# Substitutions in a nanobody against a VOC domain-containing protein

The surface this nanobody covered combined part of a helix, a strand rich in lysine, and a loop where hydrophobic and acidic side chains sat close together. It belonged to a VOC domain-containing protein from Alphaproteobacteria. Every structure and binding outcome here was computed, and none was measured.

Target sequence: MIGYVMVGTNDIKQSLKLYDKILPFAGMKKIESTSDYVGYASIFSDDEKITFYITKPYNGKNATFGNGSMIAFLCQDKQSVDNFHRIGLENGAKDEGAPGFRPGYEDYFSYLRDFDGNKICAYYELSK

Starting nanobody: QVQLVESGGGSVQAGGSLRLSCAASGSISDFEVLAWFRQAPGKGREGVAVIYYGPLTYDAVKGRFTISQDNAKNTLYLQMNSLKPEDTAMYYCAAVKEVDLYSLLVKPGAYDYWGQGTQVTVSS

Here is the predicted structure of the unmutated complex.
Amino acid sequence: MIGYVMVGTNDIKQSLKLYDKILPFAGMKKIESTSDYVGYASIFSDDEKITFYITKPYNGKNATFGNGSMIAFLCQDKQSVDNFHRIGLENGAKDEGAPGFRPGYEDYFSYLRDFDGNKICAYYELSK
Amino acid sequence: QVQLVESGGGSVQAGGSLRLSCAASGSISDFEVLAWFRQAPGKGREGVAVIYYGPLTYDAVKGRFTISQDNAKNTLYLQMNSLKPEDTAMYYCAAVKEVDLYSLLVKPGAYDYWGQGTQVTVSS
Repeated sequence: MIGYVMVGTNDIKQSLKLYDKILPFAGMKKIESTSDYVGYASIFSDDEKITFYITKPYNGKNATFGNGSMIAFLCQDKQSVDNFHRIGLENGAKDEGAPGFRPGYEDYFSYLRDFDGNKICAYYELSK
Repeated sequence: QVQLVESGGGSVQAGGSLRLSCAASGSISDFEVLAWFRQAPGKGREGVAVIYYGPLTYDAVKGRFTISQDNAKNTLYLQMNSLKPEDTAMYYCAAVKEVDLYSLLVKPGAYDYWGQGTQVTVSS
């Protein structure tokens, strides 16, 4: 099991403006914020376990995205996937794939790139 | 100073439906989070559904309950379908204008405004 995931950023204040507006559609809320990192947890959690971080790189160098890396956020319905994507575009994310079905999959997906080029996905599992 | 008042509770047989309403004395569009909680006898208040940017439901009622809001009527709703005896509880609406950074939305302490509750009783 994965305990948490981190993505790097060169501008925390800019990056959190995007993630603060899109992650609620995946049932996540910011619960920790410092000048160096921001942490998000499930709104359904009764503890303070952070599962997603936005951070300045530990080594002090510029953040880069990894080609082929992606973080997928699970949504409760197709409308949440649509809203995650639309609100992401309105708040400076780049389109990497409009909401829709993909060949060979029953699930509903959308894709964005954040300000640092990190690829993110919102999806809904129709088969539950 | 906003006040919340629930209505629409009552008795229903298992498999039935009810719609709860929560009327606000002020604008509900100013709240960052709107929620329904419930409390069964001898238990703590537990989260049922929340509006946090969009509607979200907790696992116990997922697929059966739907939370919604009507900003023009300043009213929060809970549509409850396929009711079960374990849904019997006092139902409360709750709200907070700006949620604190460390607050967990599942916890009653995250919310500043509460209604007095409406009873829902589901018989077999």

Numbering runs sequentially along each chain, without an antibody numbering scheme. The binder's CDR2 lay against target P24, F25, I43, F44 and Q76, while its CDR3 followed the target strand from K29 to I31 and reached the loop at D46 and D47. All substitutions were in the binder, and each was made on the best design so far.

1. The first step was L104W, in CDR3, where the leucine had rested against target D46 and D47. The variant was predicted to bind far less tightly than the starting design and was dropped. It could not be placed reliably on the target, so no contacts explained the loss. This version of the interface may have been unable to accommodate the larger ring.

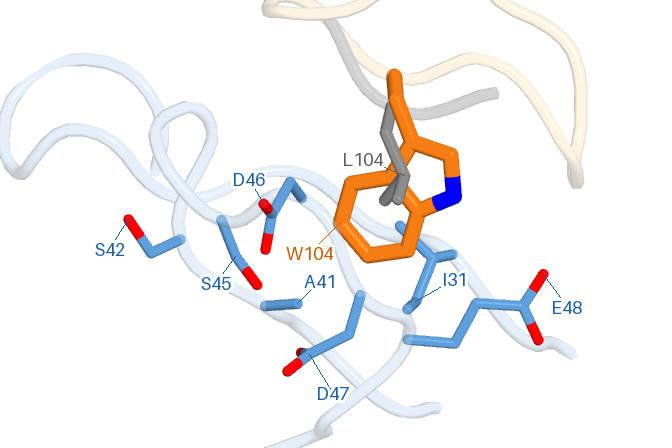
L104W overlaid on the earlier pose near target I31, D46 and D47, with the old side chain gray, the new one orange and target residues blue. These views use one predicted model apiece and draw its polar contacts as dashes; some don't hold up in repeat predictions, and the text doesn't count them.

2. L101I/L104W paired that tryptophan with a second CDR3 substitution. Binder L101 had touched target K30 and I31 and formed a backbone hydrogen bond to K29. The pair was predicted to reduce affinity sharply. Again no dependable pose emerged, and the tryptophan's earlier result was probably enough to account for this one.

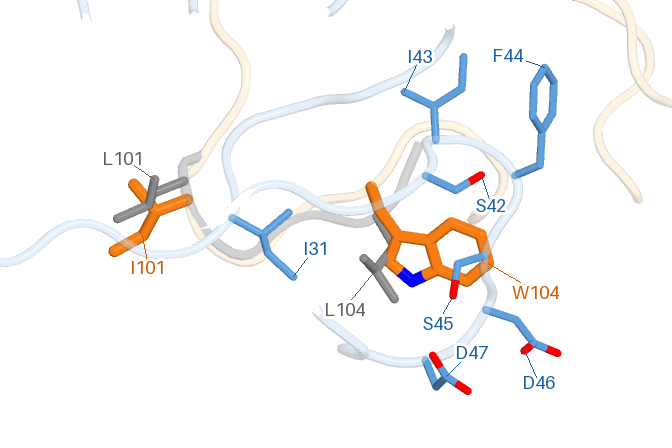
L101I/L104W overlaid on the earlier pose, with target I31, I43, F44 and D46.

3. L101I was then tried alone, at the leucine lying along target K29 to I31. In the model it looked like neither a better nor a worse binder, and the starting design stayed. Isoleucine kept the backbone bond and the same neighbours, suggesting that either branched hydrocarbon suited this strand.

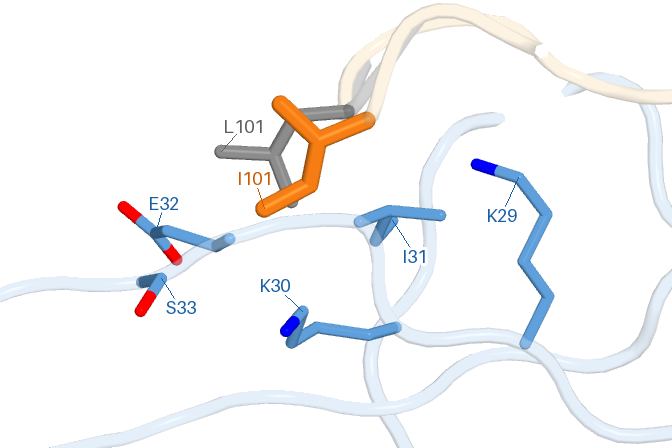
L101I beside the target strand from K29 to S33.

4. Y53E/Y102F replaced a tyrosine in each loop. Binder Y53 had covered target K21, P24 and F25, and Y102 had leaned on I31. Predicted binding resembled that of the starting design, which was retained. E53 still reached P24 and F25, while F102 only grazed K29 and I31. Neither tyrosine seemed essential.

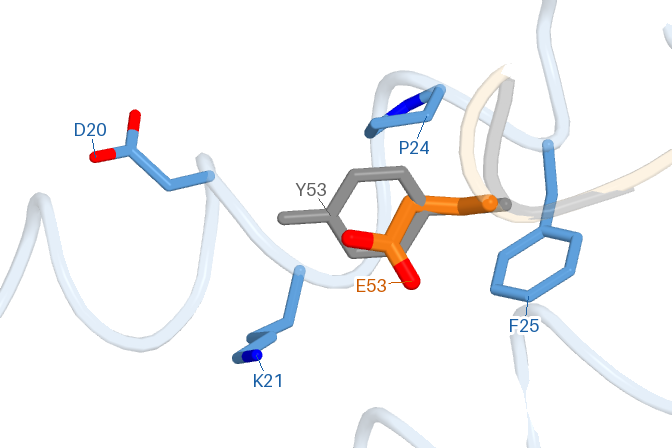
Y53E with target D20, K21, P24 and F25.

5. Y53N/Y58R altered two CDR2 residues, the first beside target K21, P24 and F25, the second against F44. The variant was expected to bind less tightly and was set aside. Yet N53 hydrogen-bonded to the K21 backbone, and R58 kept F44 while forming a salt bridge with D46. Elsewhere, binder V50 and V106 gained F44 and L56 lost I43. Exposed polar bonds may barely repay the cost of displacing water, but neither substitution could be blamed individually.

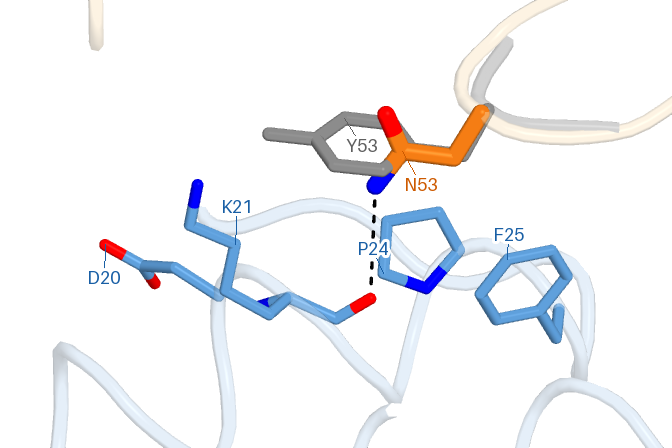
Y53N with target D20, K21, P24 and F25.

6. L105N changed a CDR3 leucine nestled against target K29 and I43. The prediction marked it as strongly affinity-reducing, and the complex had no trustworthy arrangement. A small polar amide was probably a poor partner for the isoleucine and the hydrocarbon stem of the lysine.

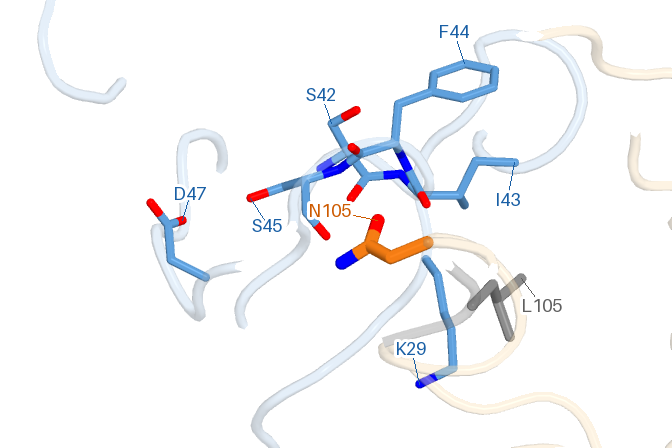
L105N overlaid on the earlier pose near target K29, I43 and F44.

7. L105Y put an aromatic ring in place of the same leucine at target K29 and I43. It looked like a worse binder in the model, though less drastically so than the asparagine variant. Tyrosine kept both neighbours and added a backbone bond with I43, and binder V50 and V106 gained F44. However, binder L101 lost its bond to K29, L56 lost I43 and K107 lost D46. The ring probably provided a suitable nonpolar surface but displaced its neighbours.

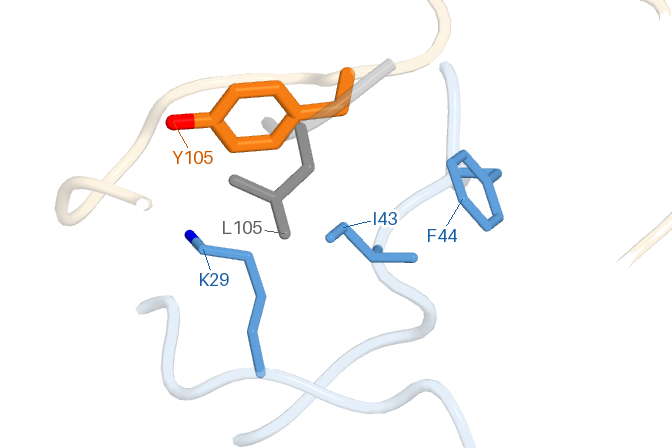
L105Y with target K29, I43 and F44.

8. G54M/L104Q added a side chain to a CDR2 glycine that had just brushed target F25, and replaced the leucine at D46 and D47. Computed binding trailed that of the starting design by a wide margin. With an uncertain pose and two simultaneous changes, the cause could not be assigned.

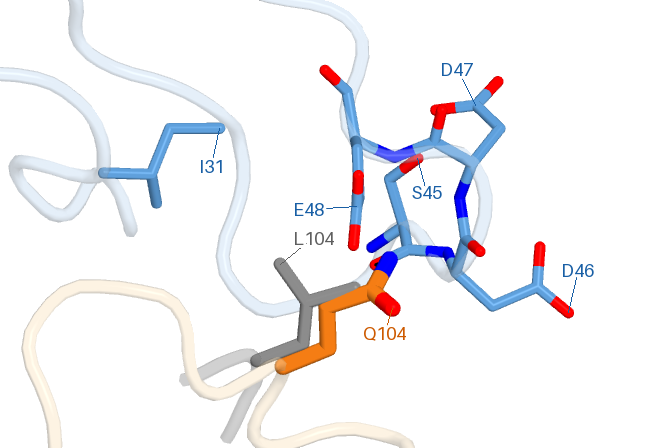
L104Q with target I31 and the loop from S45 to E48.

9. Y102N shortened the CDR3 residue that had leaned on target I31. The variant was predicted to bind about as well as the starting design and was not adopted. Asparagine made only glancing contact with K29, I31 and E48. Together with the earlier phenylalanine, this suggested that the position contributed little.

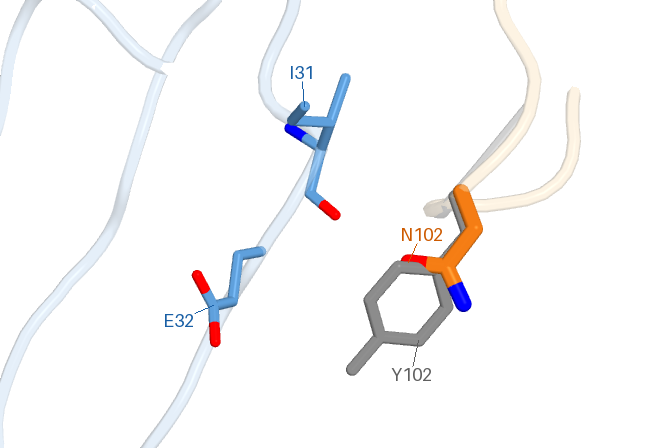
Y102N near target I31 and E32.

10. T57D introduced a negative charge in CDR2, where the threonine had formed a backbone hydrogen bond to target Q76. It was predicted to lower affinity severely, and the binder found no convincing position. Aspartate has the same backbone groups, so its charge or its different conformational preferences may have disturbed the loop.

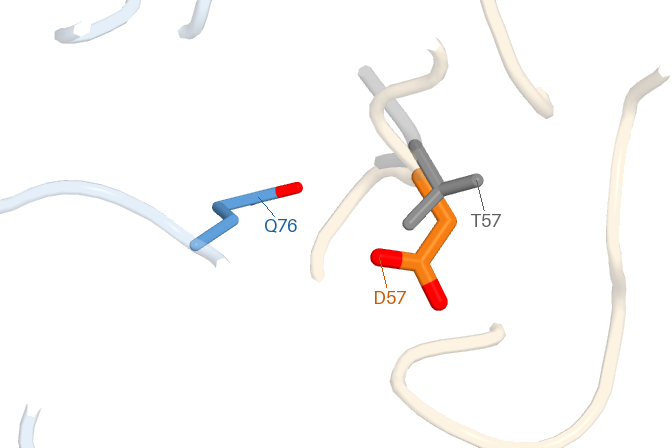
T57D beside target Q76.

11. L101P returned to the leucine that touched target K30 and I31 and bonded through its backbone to K29. The modelled variant looked like a much worse binder. The hydrogen bond survived, but the contacts with K30 and I31 disappeared. Since isoleucine had been tolerated, the position probably needed a side chain that reached along the strand, whereas proline folds back and stiffens the backbone.

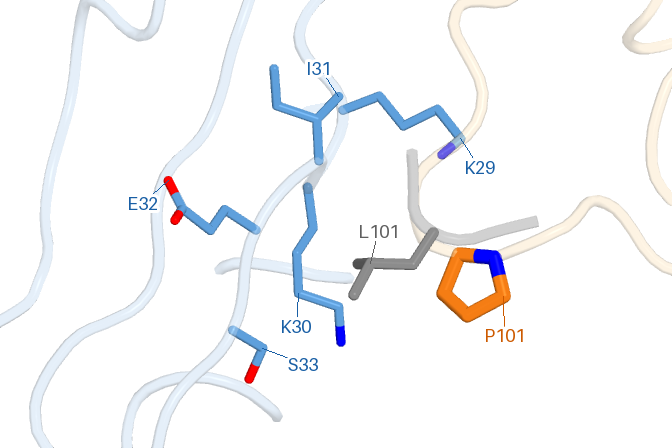
L101P beside target K29 to S33.

12. D100N removed the charge from a CDR3 residue whose backbone hydrogen-bonded to target K29. Predicted binding was on a par with the starting design, which remained the best design so far. Asparagine preserved the bond, so the main chain apparently mattered more here than any attraction between aspartate and lysine.

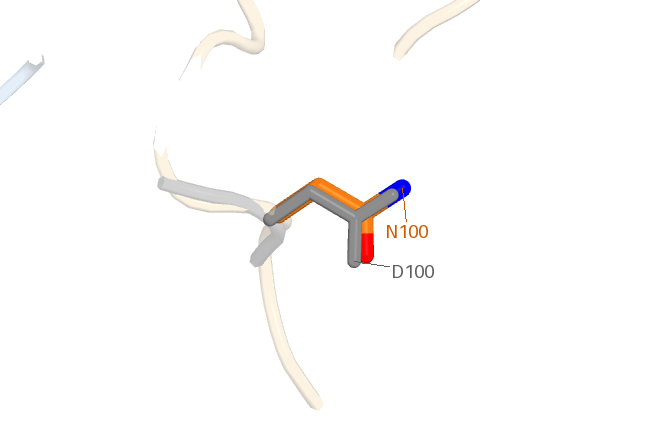
D100N, with no target residue close enough to be drawn.

13. G54I/L104R replaced the glycine at the edge of target F25 and the leucine against D46 and D47. The variant was expected to bind less tightly and was discarded. I54 settled against F25, while binder Y53 lost that contact. R104 touched I31 and E48 and hydrogen-bonded to the D47 backbone, but formed no salt bridge despite its acidic surroundings. Contacts seemed to have been traded more than added, and the two effects could not be separated.

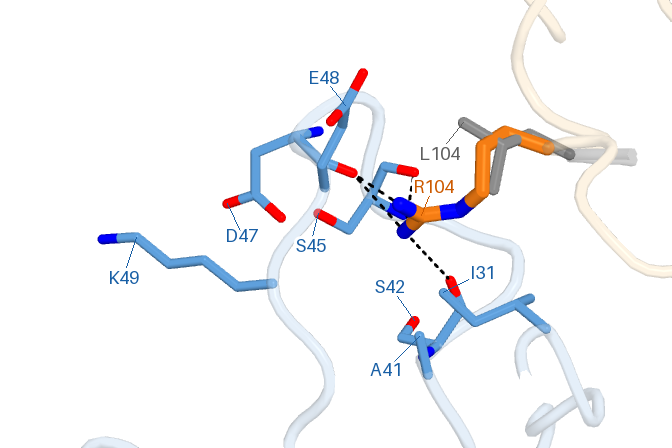
L104R with target I31, S45, D47 and E48.

14. V99S exchanged a CDR3 valine lying against target K29 for a small hydroxyl-bearing residue. The computed effect was a large drop in affinity, without a credible pose. As with binder L105, the likely lesson was that this lysine's long stem favored nonpolar neighbours.

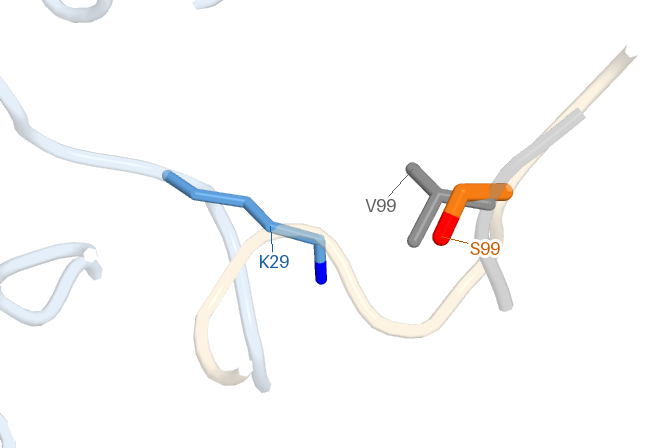
V99S overlaid on the earlier pose beside target K29.

15. G54Y/L101I changed the glycine skimming target F25 and the leucine along K29 to I31. The prediction made it look like a far better binder, and both substitutions were carried forward. Y54 lay against F25, D77 and S80, hydrogen-bonding to D77 and the S80 backbone, and I101 extended its contacts to E32. Binder V106 gained F44 and S45, while Y53 lost F25 and L56 lost G27 and I43. Because L101I alone had been neutral, the tyrosine's combination of ring and hydroxyl was the likelier cause, though it was never tested without I101.

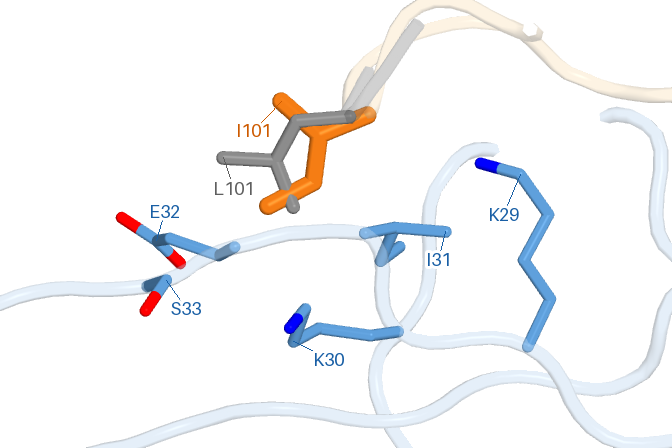
L101I along target K29 to S33.

16. L104W was tried on this new background, where the leucine touched target D46 and E48. Predicted binding surpassed that of the best design so far, and the tryptophan was kept. Its ring spread across I31, A41, S45, E48 and K49. Binder V50 gained I43 and F44, Y102 gained E32, and K107 lost D46. The same substitution had been very costly in steps 1 and 2, the latter already containing I101. Y54 had therefore probably anchored or shifted the binder so that the large ring could be used.

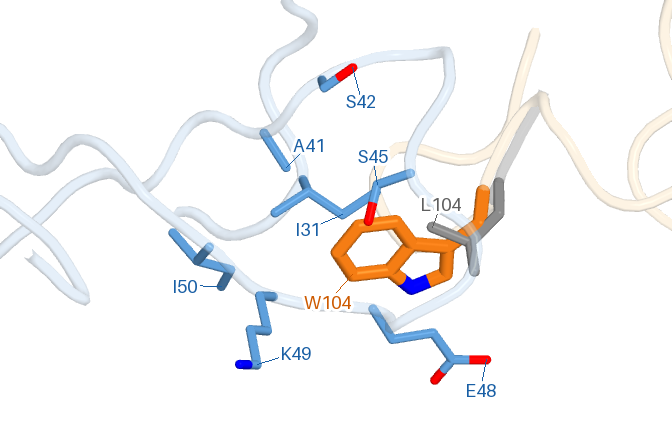
L104W among target I31, A41, S45, E48 and K49.

17. L56I/I101H altered a CDR2 leucine against target F44 and Q76, and the isoleucine that ran along K30 to S33 with its backbone bonded to K29. The variant was predicted to bind far less tightly than the best design so far and was dropped. Its placement was too uncertain to interpret. Altered branching at 56, a polar ring at 101, or both could have been responsible.

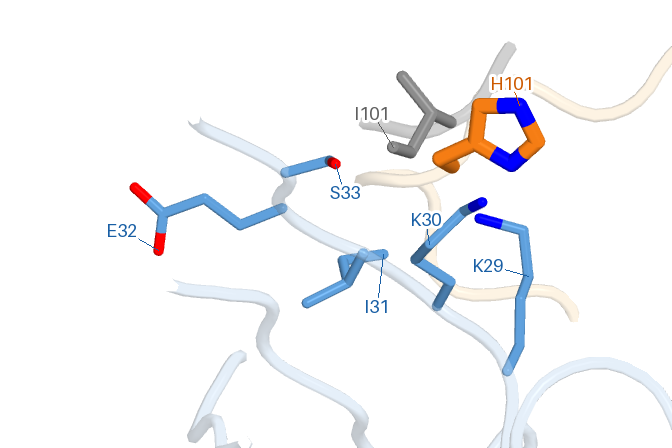
I101H overlaid on the earlier pose beside target K29 to S33.

The best design overall was the one from step 16, G54Y/L101I/L104W, which was predicted to bind far better than the start and had a confidently modelled interface.

Final nanobody: QVQLVESGGGSVQAGGSLRLSCAASGSISDFEVLAWFRQAPGKGREGVAVIYYYPLTYDAVKGRFTISQDNAKNTLYLQMNSLKPEDTAMYYCAAVKEVDIYSWLVKPGAYDYWGQGTQVTVSS

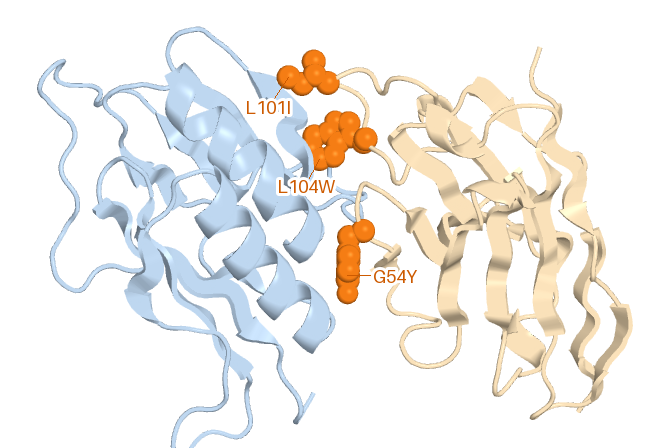
The final complex, with the target pale blue, the binder pale orange and the side chains that differ from the start as orange spheres.

The predictions favored a binder that held target K29 with backbone hydrogen bonds from positions 100, 101 and 103 and flanked it with aliphatic side chains: valine at 99, leucine or isoleucine at 101, and leucine at 105. In CDR2 they favored threonine over aspartate at 57, beside target Q76, and tyrosine at 54 reaching F25, D77 and S80. Binder V50, Y52, L56 and Y58 covered the hydrophobic patch at target I43 and F44, although none was tested alone. Tryptophan at 104 was favored only once Y54 was present, and binder K107 then formed a salt bridge with target E48.

Positions 100 and 102 tolerated the changes tried, and 53 accepted glutamate alongside F102. The predictions argued against small polar residues at 99 or 105, tyrosine at 105 and proline at 101. They also cautioned against treating a new hydrogen bond or salt bridge as a gain in itself, or judging a substitution apart from the design that carried it.